Mutating an antibody against an Escherichia coli tail fiber assembly protein

The starting design is an antibody Fv whose heavy chain (HC) and light chain (LC) both rest on the target, a tail fiber assembly protein from Escherichia coli. All structures here are modelled, so every effect on binding is a prediction.

Target: MVDSVFSPTENAFYLVALKYDYLTAGTWPSDGINIDAEDALVFMGNAPEGKMRGIGDDGLPCWVDLPSPTHKEQLAAADS

Starting design: VH: DVQLQESGPSLVKPSQTLSLTCSVTGDSFGSSLWSWIRKFPGNRLEYMGFVTEQGIALYNPSLKSRISITRDTSKNQYYLDLNSVTTEDTATYYCANFPPDYWGQGTLVTVSA VL: DIVLTQSPATLSVTPGNSVSLSCRASQSISKLLHWYQQKSHESPRLLIKYASELFSGIPSRFSGSGSGTDFTLSINSVETEDFGMYFCQQLYNFLLTFGGGTKLEIK

Structure prediction before any mutation:
């Protein structure tokens, strides 16, 4: 199985097979949450159009909408 | 939509290092890991390995210490180096995300004296 | 290594007929198997995720089934654009492996 933990602080996956490499580098997360292998594979992949990976209420990944452009960014796009 | 494009030499001499670049463009939100895969003559596919967003790589043991996969997040690029190539490394090389649901166009690399 | 064995190696079919392609894993991989199509001079195209989930944009004449060690890709009423290579690929561990492929060709 593709075993991993998800860090809600880093919004990132950490692979159990690479744990010793992460520990050697000092980057294994202290807040890692076990995630089902199928869910991990889904959320490691490309997000659906208009979405990005966010943090669910349970600390696990979910798809959230991309941020709306700011007023300044909207004006810059119109000037082009 | 994510787009991936391989670039690099199409001909490499035996014993040299094969170096390829994958450029990622478009909407890549959510992608965390990036892969290299190759297809030999005769339609055999081999997964070569990946690099994580933290820069840690996992390699196919059959490539032993010959392979290096790295990334440059500032350029949205990742790289394959395969050392000490032989004619058996002649293949079409692909970059892809992980799991591979989007693939680059592929680049044929011939290893020939 | 998890070995994926695809059969048959070549399958000749008249357009309009239906076919089934087999992929067998050397150990149980649950439903963690993808199916790809690759036509000449093209990149692989994902058809089926997780044994049975149709990927976005893939025609409904494609379907997948199986779990554990035995998996099937079915194509109902083969069309001329369906000819090419078909590969299965396991995602049970990080050393991903592919089957040897089935060539679907016109009779």
């Amino acid at each position: 199985m593709v075993d991993s933990v998800f860090s809600p602080t880093e919004n990132a996956f950490y692979l159990v097979a690479l744990k010793y490499d992460y520990l050697t580098a000092g980057t294994w997360p202290s807040d890692g949450i076990n995630i089902d292998a199928e869910d991990a594979l889904v959320f490691m992949g490309n997000a659906p159009e208009g979405k990005m990976r966010g943090i669910g209420d349970d600390g696990l990944p979910c798809w959230v909408d991309l941020p709306s452009p700011t007023h300044k960014e909207q004006l810059a796009a119109a000037d082009s | 939509d994510v787009q991936l494009q391989e670039s690099g030499p199409s001909l490499v001499k035996p014993s040299q290092t094969l170096s390829l670049t994958c450029s990622v463009t478009g909407d890549s939100f959510g992608s965390s890991l990036w892969s290299w895969i190759r297809k030999f003559p005769g339609n055999r596919l081999e997964y070569m390995g990946f690099v994580t967003e933290q820069g840690i790589a996992l390699y196919n043991p059959s490539l032993k210490s010959r392979i290096s996969i790295t990334r440059d997040t500032s350029k949205n690029q990742y790289y394959l180096d395969l050392n000490s190539v032989t004619t058996e490394d002649t293949a079409t090389y692909y970059c892809a995300n992980f799991p591979p649901d989007y693939w680059g166009q592929g680049t044929l690399v011939t290893v020939s004296a | 290594d998890i070995v994926l064995t695809q059969s048959p190696a070549t399958l000749s079919v008249t357009p309009g007929n239906s076919v089934s392609l087999s992929c067998r894993a050397s150990q149980s991989i649950s439903k963690l198997l993808h199916w790809y199509q690759q036509k000449s001079h093209e990149s692989p195209r994902l058809l089926i995720k997780y044994a049975s989930e149709l990927f976005s944009g893939i025609p409904s004449r494609f379907s997948g089934s199986g779990s554990g060690t035995d998996f099937t890709l079915s194509i109902n009423s083969v069309e001329t654009e369906d000819f090419g290579m078909y590969f299965c690929q396991q995602l049970y561990n990080f050393l991903l492996t592919f089957g040897g492929g089935t060539k679907l060709e016109i009779k």

Numbering runs sequentially along each chain, and residues without HC or LC belong to the target. The second HC loop covers a hydrophobic patch around Leu15, Leu18 and Tyr22 and forms a salt bridge to Arg53. The first and third HC loops approach Met44 and Asn46, while the LC meets Met1, Val2 and the region around Leu41. This design is our first baseline, and each round mutates the best design so far.

Do valine in place of HC Phe29 and glycine in place of LC Ser30 give better affinity than the baseline has? Yes, predicted affinity improves, and both mutations are kept. HC Phe29 lies against Met52 and Leu66, whereas the valine has no lasting partner, and LC position 30 has none before or after. Elsewhere, HC Glu53 gains contact with Ala12 and LC Leu32 with Glu38, so the benefit may be indirect.

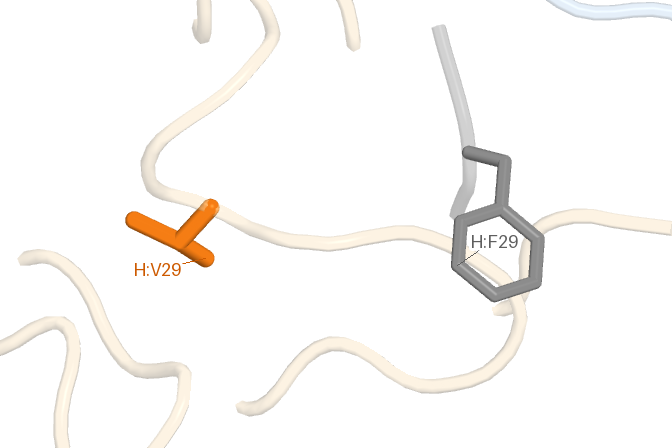
Valine in place of HC Phe29, with the old binder laid onto the new pose, the old side chain gray and the new orange; target residues, blue in close-ups, are too distant to draw. Only one of the repeated predictions is pictured each time, with dashes for its possible hydrogen bonds; the description keeps to bonds found in a majority of the models.

Is it true that proline in place of HC Leu58, with serine in place of LC Tyr92, weakens binding? Yes, modelled binding is poorer. HC position 58 trades Leu18 for Val2. LC Tyr92 makes backbone hydrogen bonds with Met1 and Val2, but the pose shifts and the serine only grazes Asn11, Ala12, Phe13 and Arg53. Either mutation could cause the shift.

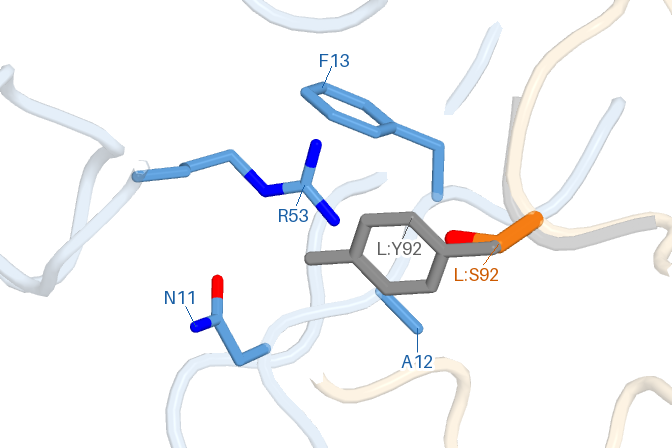
Serine in place of LC Tyr92 near target Asn11, Ala12, Phe13 and Arg53, with the old binder laid onto the new pose.

In what direction, if any, do glycine in place of HC Ser32 and histidine in place of LC Tyr92 move binding? The prediction stays put, and so does the baseline. HC position 32 goes from brushing Asn46 to brushing Met44. The histidine preserves the tyrosine's backbone bonds and its contact with Met1, suggesting that another ring can serve here.

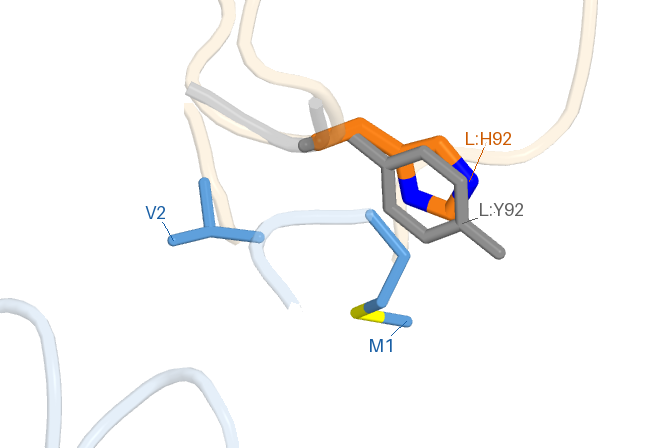
Histidine in place of LC Tyr92, with target Met1 and Val2.

Does aspartate in place of HC Leu33 improve affinity? No, predicted affinity is far poorer. The leucine rests against Met44, and the variant cannot be placed reliably on the target. A plausible reason is the cost of burying a charge beside a nonpolar methionine.

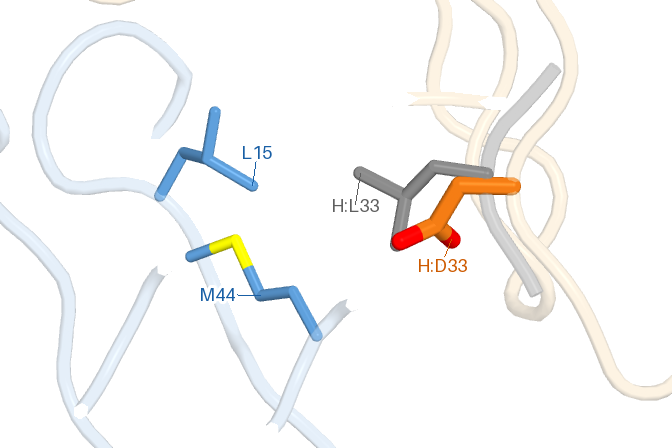
Aspartate in place of HC Leu33, laid onto the earlier pose, with target Leu15 and Met44.

Would you expect weaker binding from valine in place of HC Leu58 and glutamine in place of LC Asn93? It is indeed predicted to weaken. The valine still reaches Leu18, and the glutamine settles against Met1, which the asparagine only skims. However, LC Phe94 loses Val2 and Leu15, which may outweigh the third HC loop's new contacts with Met44 and Asn46.

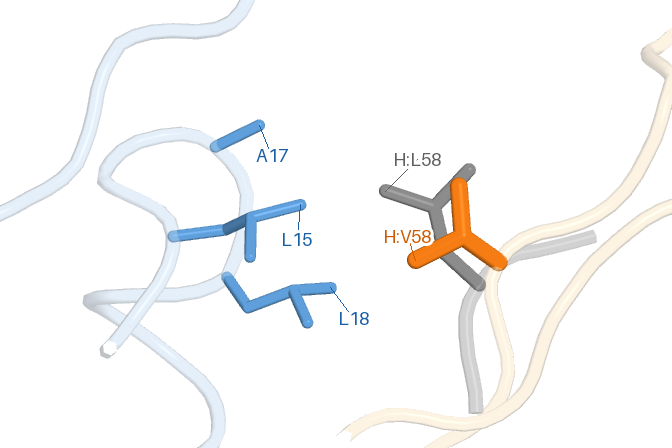
Valine in place of HC Leu58, with target Leu15, Ala17 and Leu18.

Which way does binding go with leucine in place of LC Tyr50 and valine in place of LC Asn93? Downward, in the model. LC position 50 exchanges Leu41 and Val42 for Glu38, a poor partner for leucine, while the valine closes onto Met1. As in the previous round, LC Phe94 loses Val2 and Leu15, hinting that replacing its neighbour disturbs it.

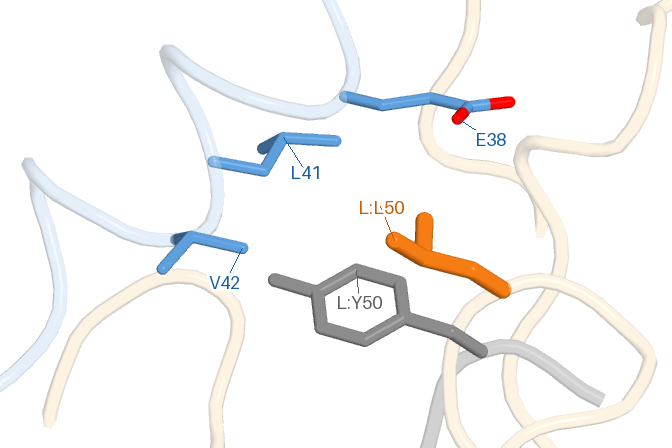
Leucine in place of LC Tyr50, with target Glu38, Leu41 and Val42.

Does valine in place of HC Thr52 give better affinity than the baseline has? Yes, computed affinity is better, and the mutation is carried forward. Threonine touches Leu15, while valine touches Leu18 as well. The two are similar in shape, but valine has a methyl where threonine has a hydroxyl, which probably suits this hydrophobic patch. HC Leu58 also gains Ala17, and HC Trp34 gains Asn46.

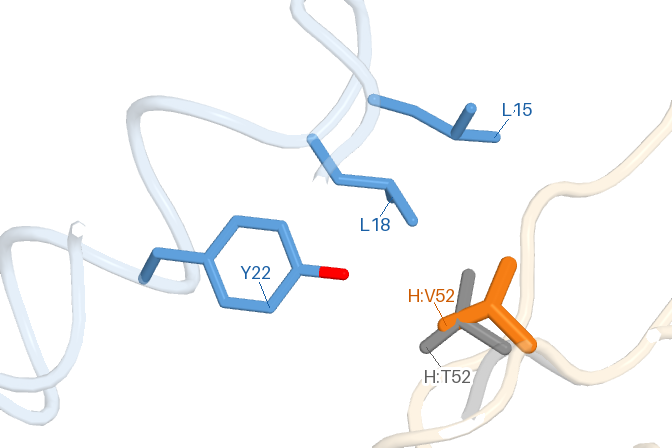
Valine in place of HC Thr52, with target Leu15, Leu18 and Tyr22.

Is it true that asparagine in place of LC Tyr50 weakens binding? No, predicted binding is comparable, and the baseline stands. The tyrosine now lies against Glu38 and Val42, and the asparagine keeps only Glu38. This position apparently can do without a ring.

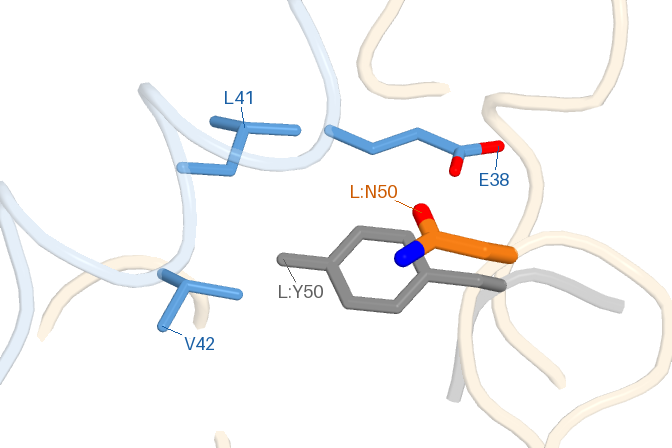
Asparagine in place of LC Tyr50, with target Glu38, Leu41 and Val42.

Where do asparagine in place of HC Val29 and alanine in place of HC Leu33 take binding? Far downward, by prediction. The asparagine brushes Asn46, Ala47 and Met52, where the valine has no stable contact. The alanine loses the leucine's hold on Met44, and HC Asp27 and HC Trp34 let go of Asn46. New hydrogen bonds along the loop seem unable to compensate.

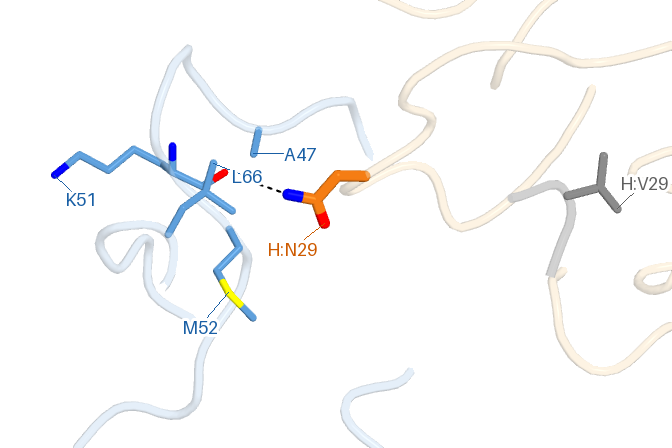
Asparagine in place of HC Val29 near target Ala47, Lys51, Met52 and Leu66, with the old binder laid onto the new pose.

Is affinity better with isoleucine in place of LC Leu91? No, modelled affinity is about equal, so the leucine stays. Both side chains lean on Leu41, which seems to accept either shape.

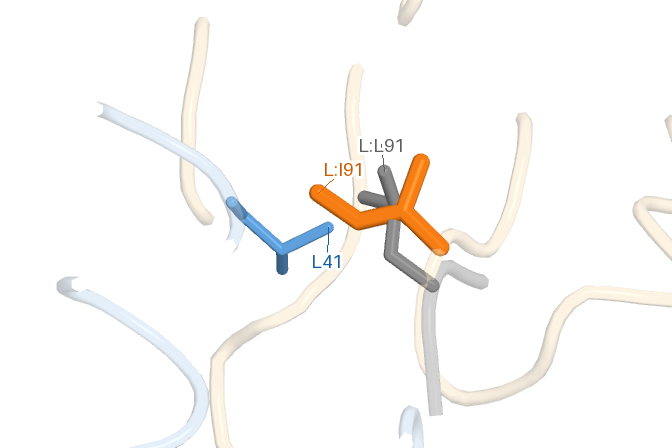
Isoleucine in place of LC Leu91, with target Leu41.

Should we expect poorer binding with aspartate in place of HC Trp34? Yes, that is the prediction. The broad ring lies against Asn46, whereas aspartate finds no lasting partner, and the hydrogen bond from HC Asp27 to Asn46 also disappears. The tryptophan may help shape the site that holds this target residue.

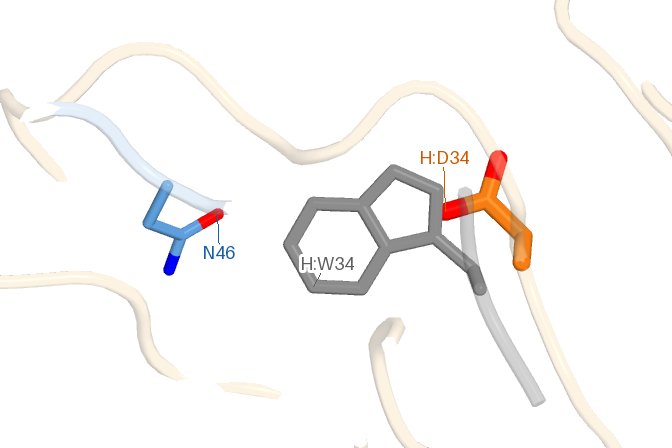
Aspartate in place of HC Trp34, with target Asn46.

In what direction do leucine in place of HC Ile56 and tyrosine in place of LC Leu32 move binding? Upward, in the model, and both join the baseline. HC position 56 keeps Leu18 and Tyr22 while dropping Asp21. LC Leu32 only skims Ala37 and Leu41, but the larger tyrosine spans Met1 and Leu41, and LC Lys31 gains a salt bridge to Glu38. Fuller packing is a reasonable explanation, though this round cannot separate the two mutations.

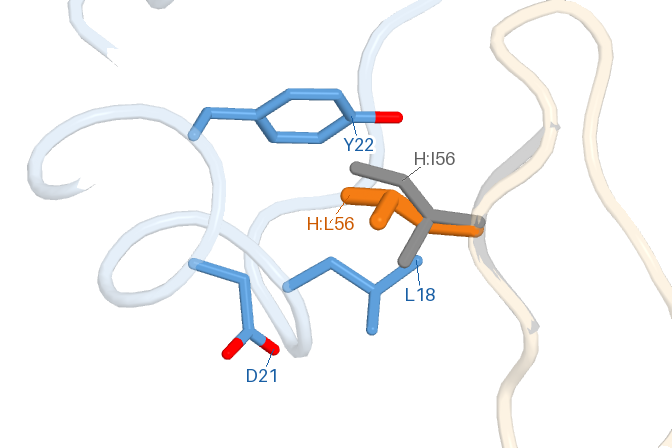
Leucine in place of HC Ile56, with target Leu18, Asp21 and Tyr22.

Do aspartate in place of HC Leu33 and leucine in place of LC Phe94 improve affinity? No, predicted affinity is far poorer. In the baseline, HC Leu33 meets Met44 and LC Phe94 covers Val2, Asp3, Leu15 and Ala17. The variant has no dependable placement, as with the aspartate alone, so that mutation may be enough to explain the loss.

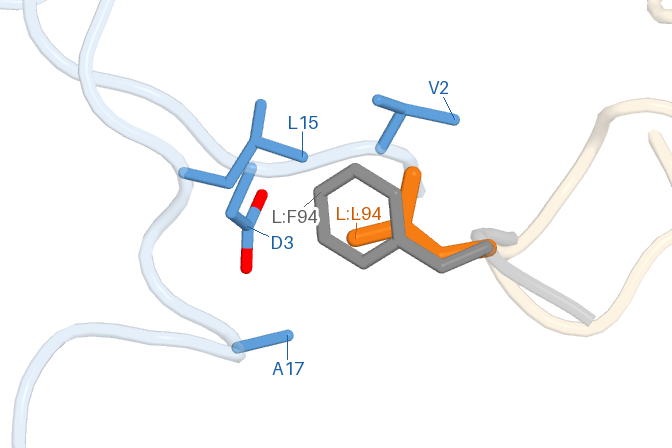
Leucine in place of LC Phe94, laid onto the earlier pose, with target Val2, Asp3, Leu15 and Ala17.

Is it true that asparagine in place of HC Ser32, with leucine in place of LC Phe94, weakens binding? Yes, computed binding is weaker. HC Ser32 now hydrogen bonds to the backbone of Met44 and Asn46, a stretch the asparagine merely grazes. The leucine retains only Val2 of the ring's partners, and LC Tyr92 loses its backbone bond to Val2. Both mutations may contribute.

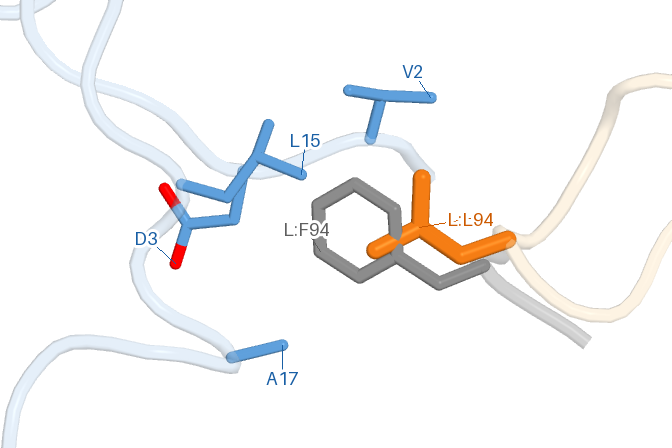
Leucine in place of LC Phe94, with target Val2, Asp3, Leu15 and Ala17.

Which way does binding move with glycine in place of HC Ser32 and leucine in place of LC Tyr32? Downward, by prediction. Glycine loses the serine's hydrogen bonds, the leucine trades Met1 for Glu38 while keeping Leu41, and the LC Lys31 salt bridge breaks. Glycine may have been tolerated earlier because that baseline's serine lacked these bonds, but the LC mutation could equally explain the drop.

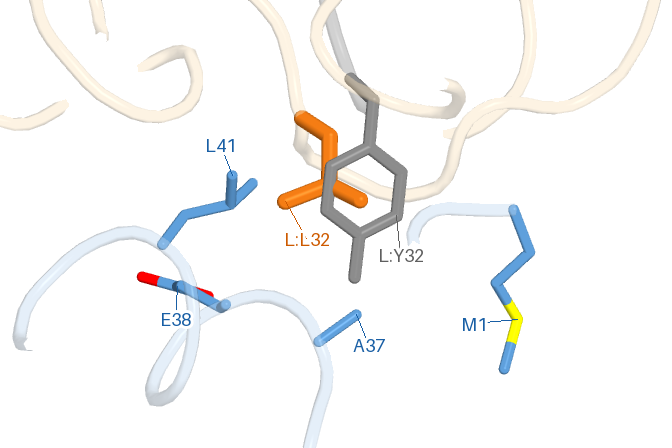
Leucine in place of LC Tyr32, with target Met1, Ala37, Glu38 and Leu41.

Do serine in place of HC Leu56 and glycine in place of LC Asn93 give better affinity? No, modelled affinity is poorer. The small, polar serine keeps Leu18 but loses Tyr22. The glycine, like the asparagine, hardly meets Met1 and Val2, yet LC Phe94 again comes off Val2 and Leu15, and HC Phe98 leaves Leu41. The lost nonpolar contact probably accounts for the decline.

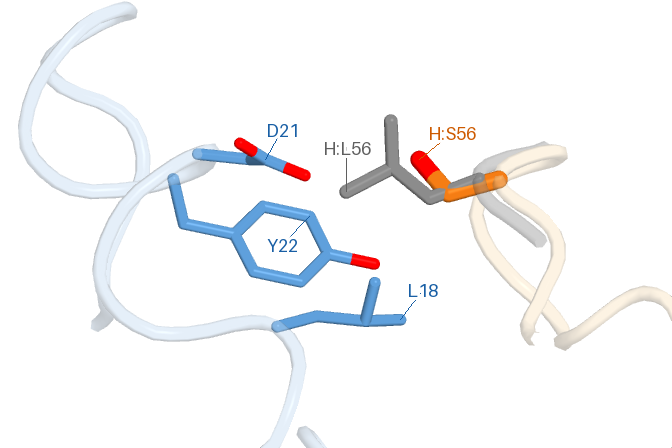
Serine in place of HC Leu56, with target Leu18, Asp21 and Tyr22.

Would you expect weaker binding from glutamate in place of HC Ser32 and arginine in place of LC Tyr50? It is predicted to be far weaker. The glutamate loses the serine's bonds to the target backbone, and the arginine gives up Glu38 and Leu41 for a glancing touch on Val42. HC Asp27, HC Trp34 and HC Asn97 all lose interactions with Asn46, suggesting that this site is disrupted.

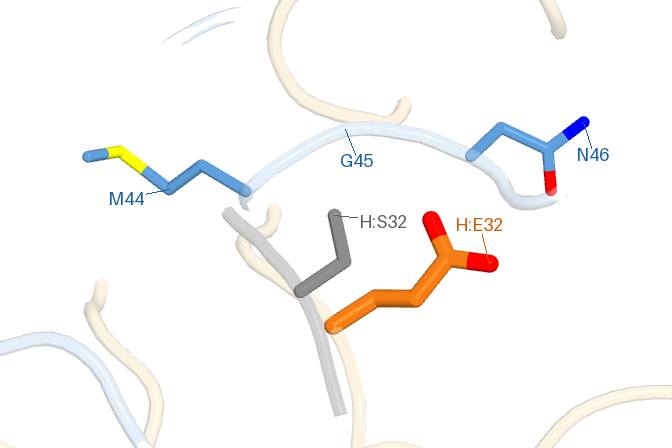
Glutamate in place of HC Ser32, with target Met44, Gly45 and Asn46.

The best design overall carries HC Val29, HC Val52, HC Leu56, LC Gly30 and LC Tyr32. It is predicted to bind far better than the starting design, with moderate confidence in the modelled interface.

Final design: VH: DVQLQESGPSLVKPSQTLSLTCSVTGDSVGSSLWSWIRKFPGNRLEYMGFVVEQGLALYNPSLKSRISITRDTSKNQYYLDLNSVTTEDTATYYCANFPPDYWGQGTLVTVSA VL: DIVLTQSPATLSVTPGNSVSLSCRASQSIGKYLHWYQQKSHESPRLLIKYASELFSGIPSRFSGSGSGTDFTLSINSVETEDFGMYFCQQLYNFLLTFGGGTKLEIK

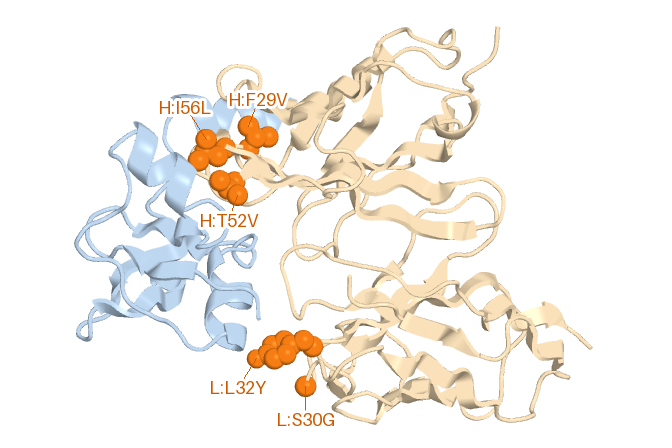
The whole final complex, with the target pale blue, the binder pale orange and side chains that differ from the start as orange spheres.

So what does this target want from a binder? Over Leu15, Leu18 and Tyr22, the predictions favor nonpolar side chains: HC Phe50, HC Val52, HC Leu56 and HC Leu58, with the valine the only gain traced to a single mutation. Beside them, HC Glu53 pairs with Arg53 and HC Gln54 hydrogen bonds to Tyr22, though neither is tested.

Around Met44 and Asn46, they favor a small hydrogen bonding residue at HC 32, a sizeable aliphatic one at HC 33 and a broad ring at HC 34. Near Met1 and Val2, they favor rings at LC 32, LC 92 and LC 94, although that evidence comes from paired mutations. There is some freedom at LC 50, which accepts asparagine, and LC 91, which accepts isoleucine.

The predictions argue against acidic residues at HC 32 to 34, against shrinking HC Leu33 or HC Leu58, and against replacing LC Asn93, since every variant that does so loosens the hold of LC Phe94 on Val2 and Leu15.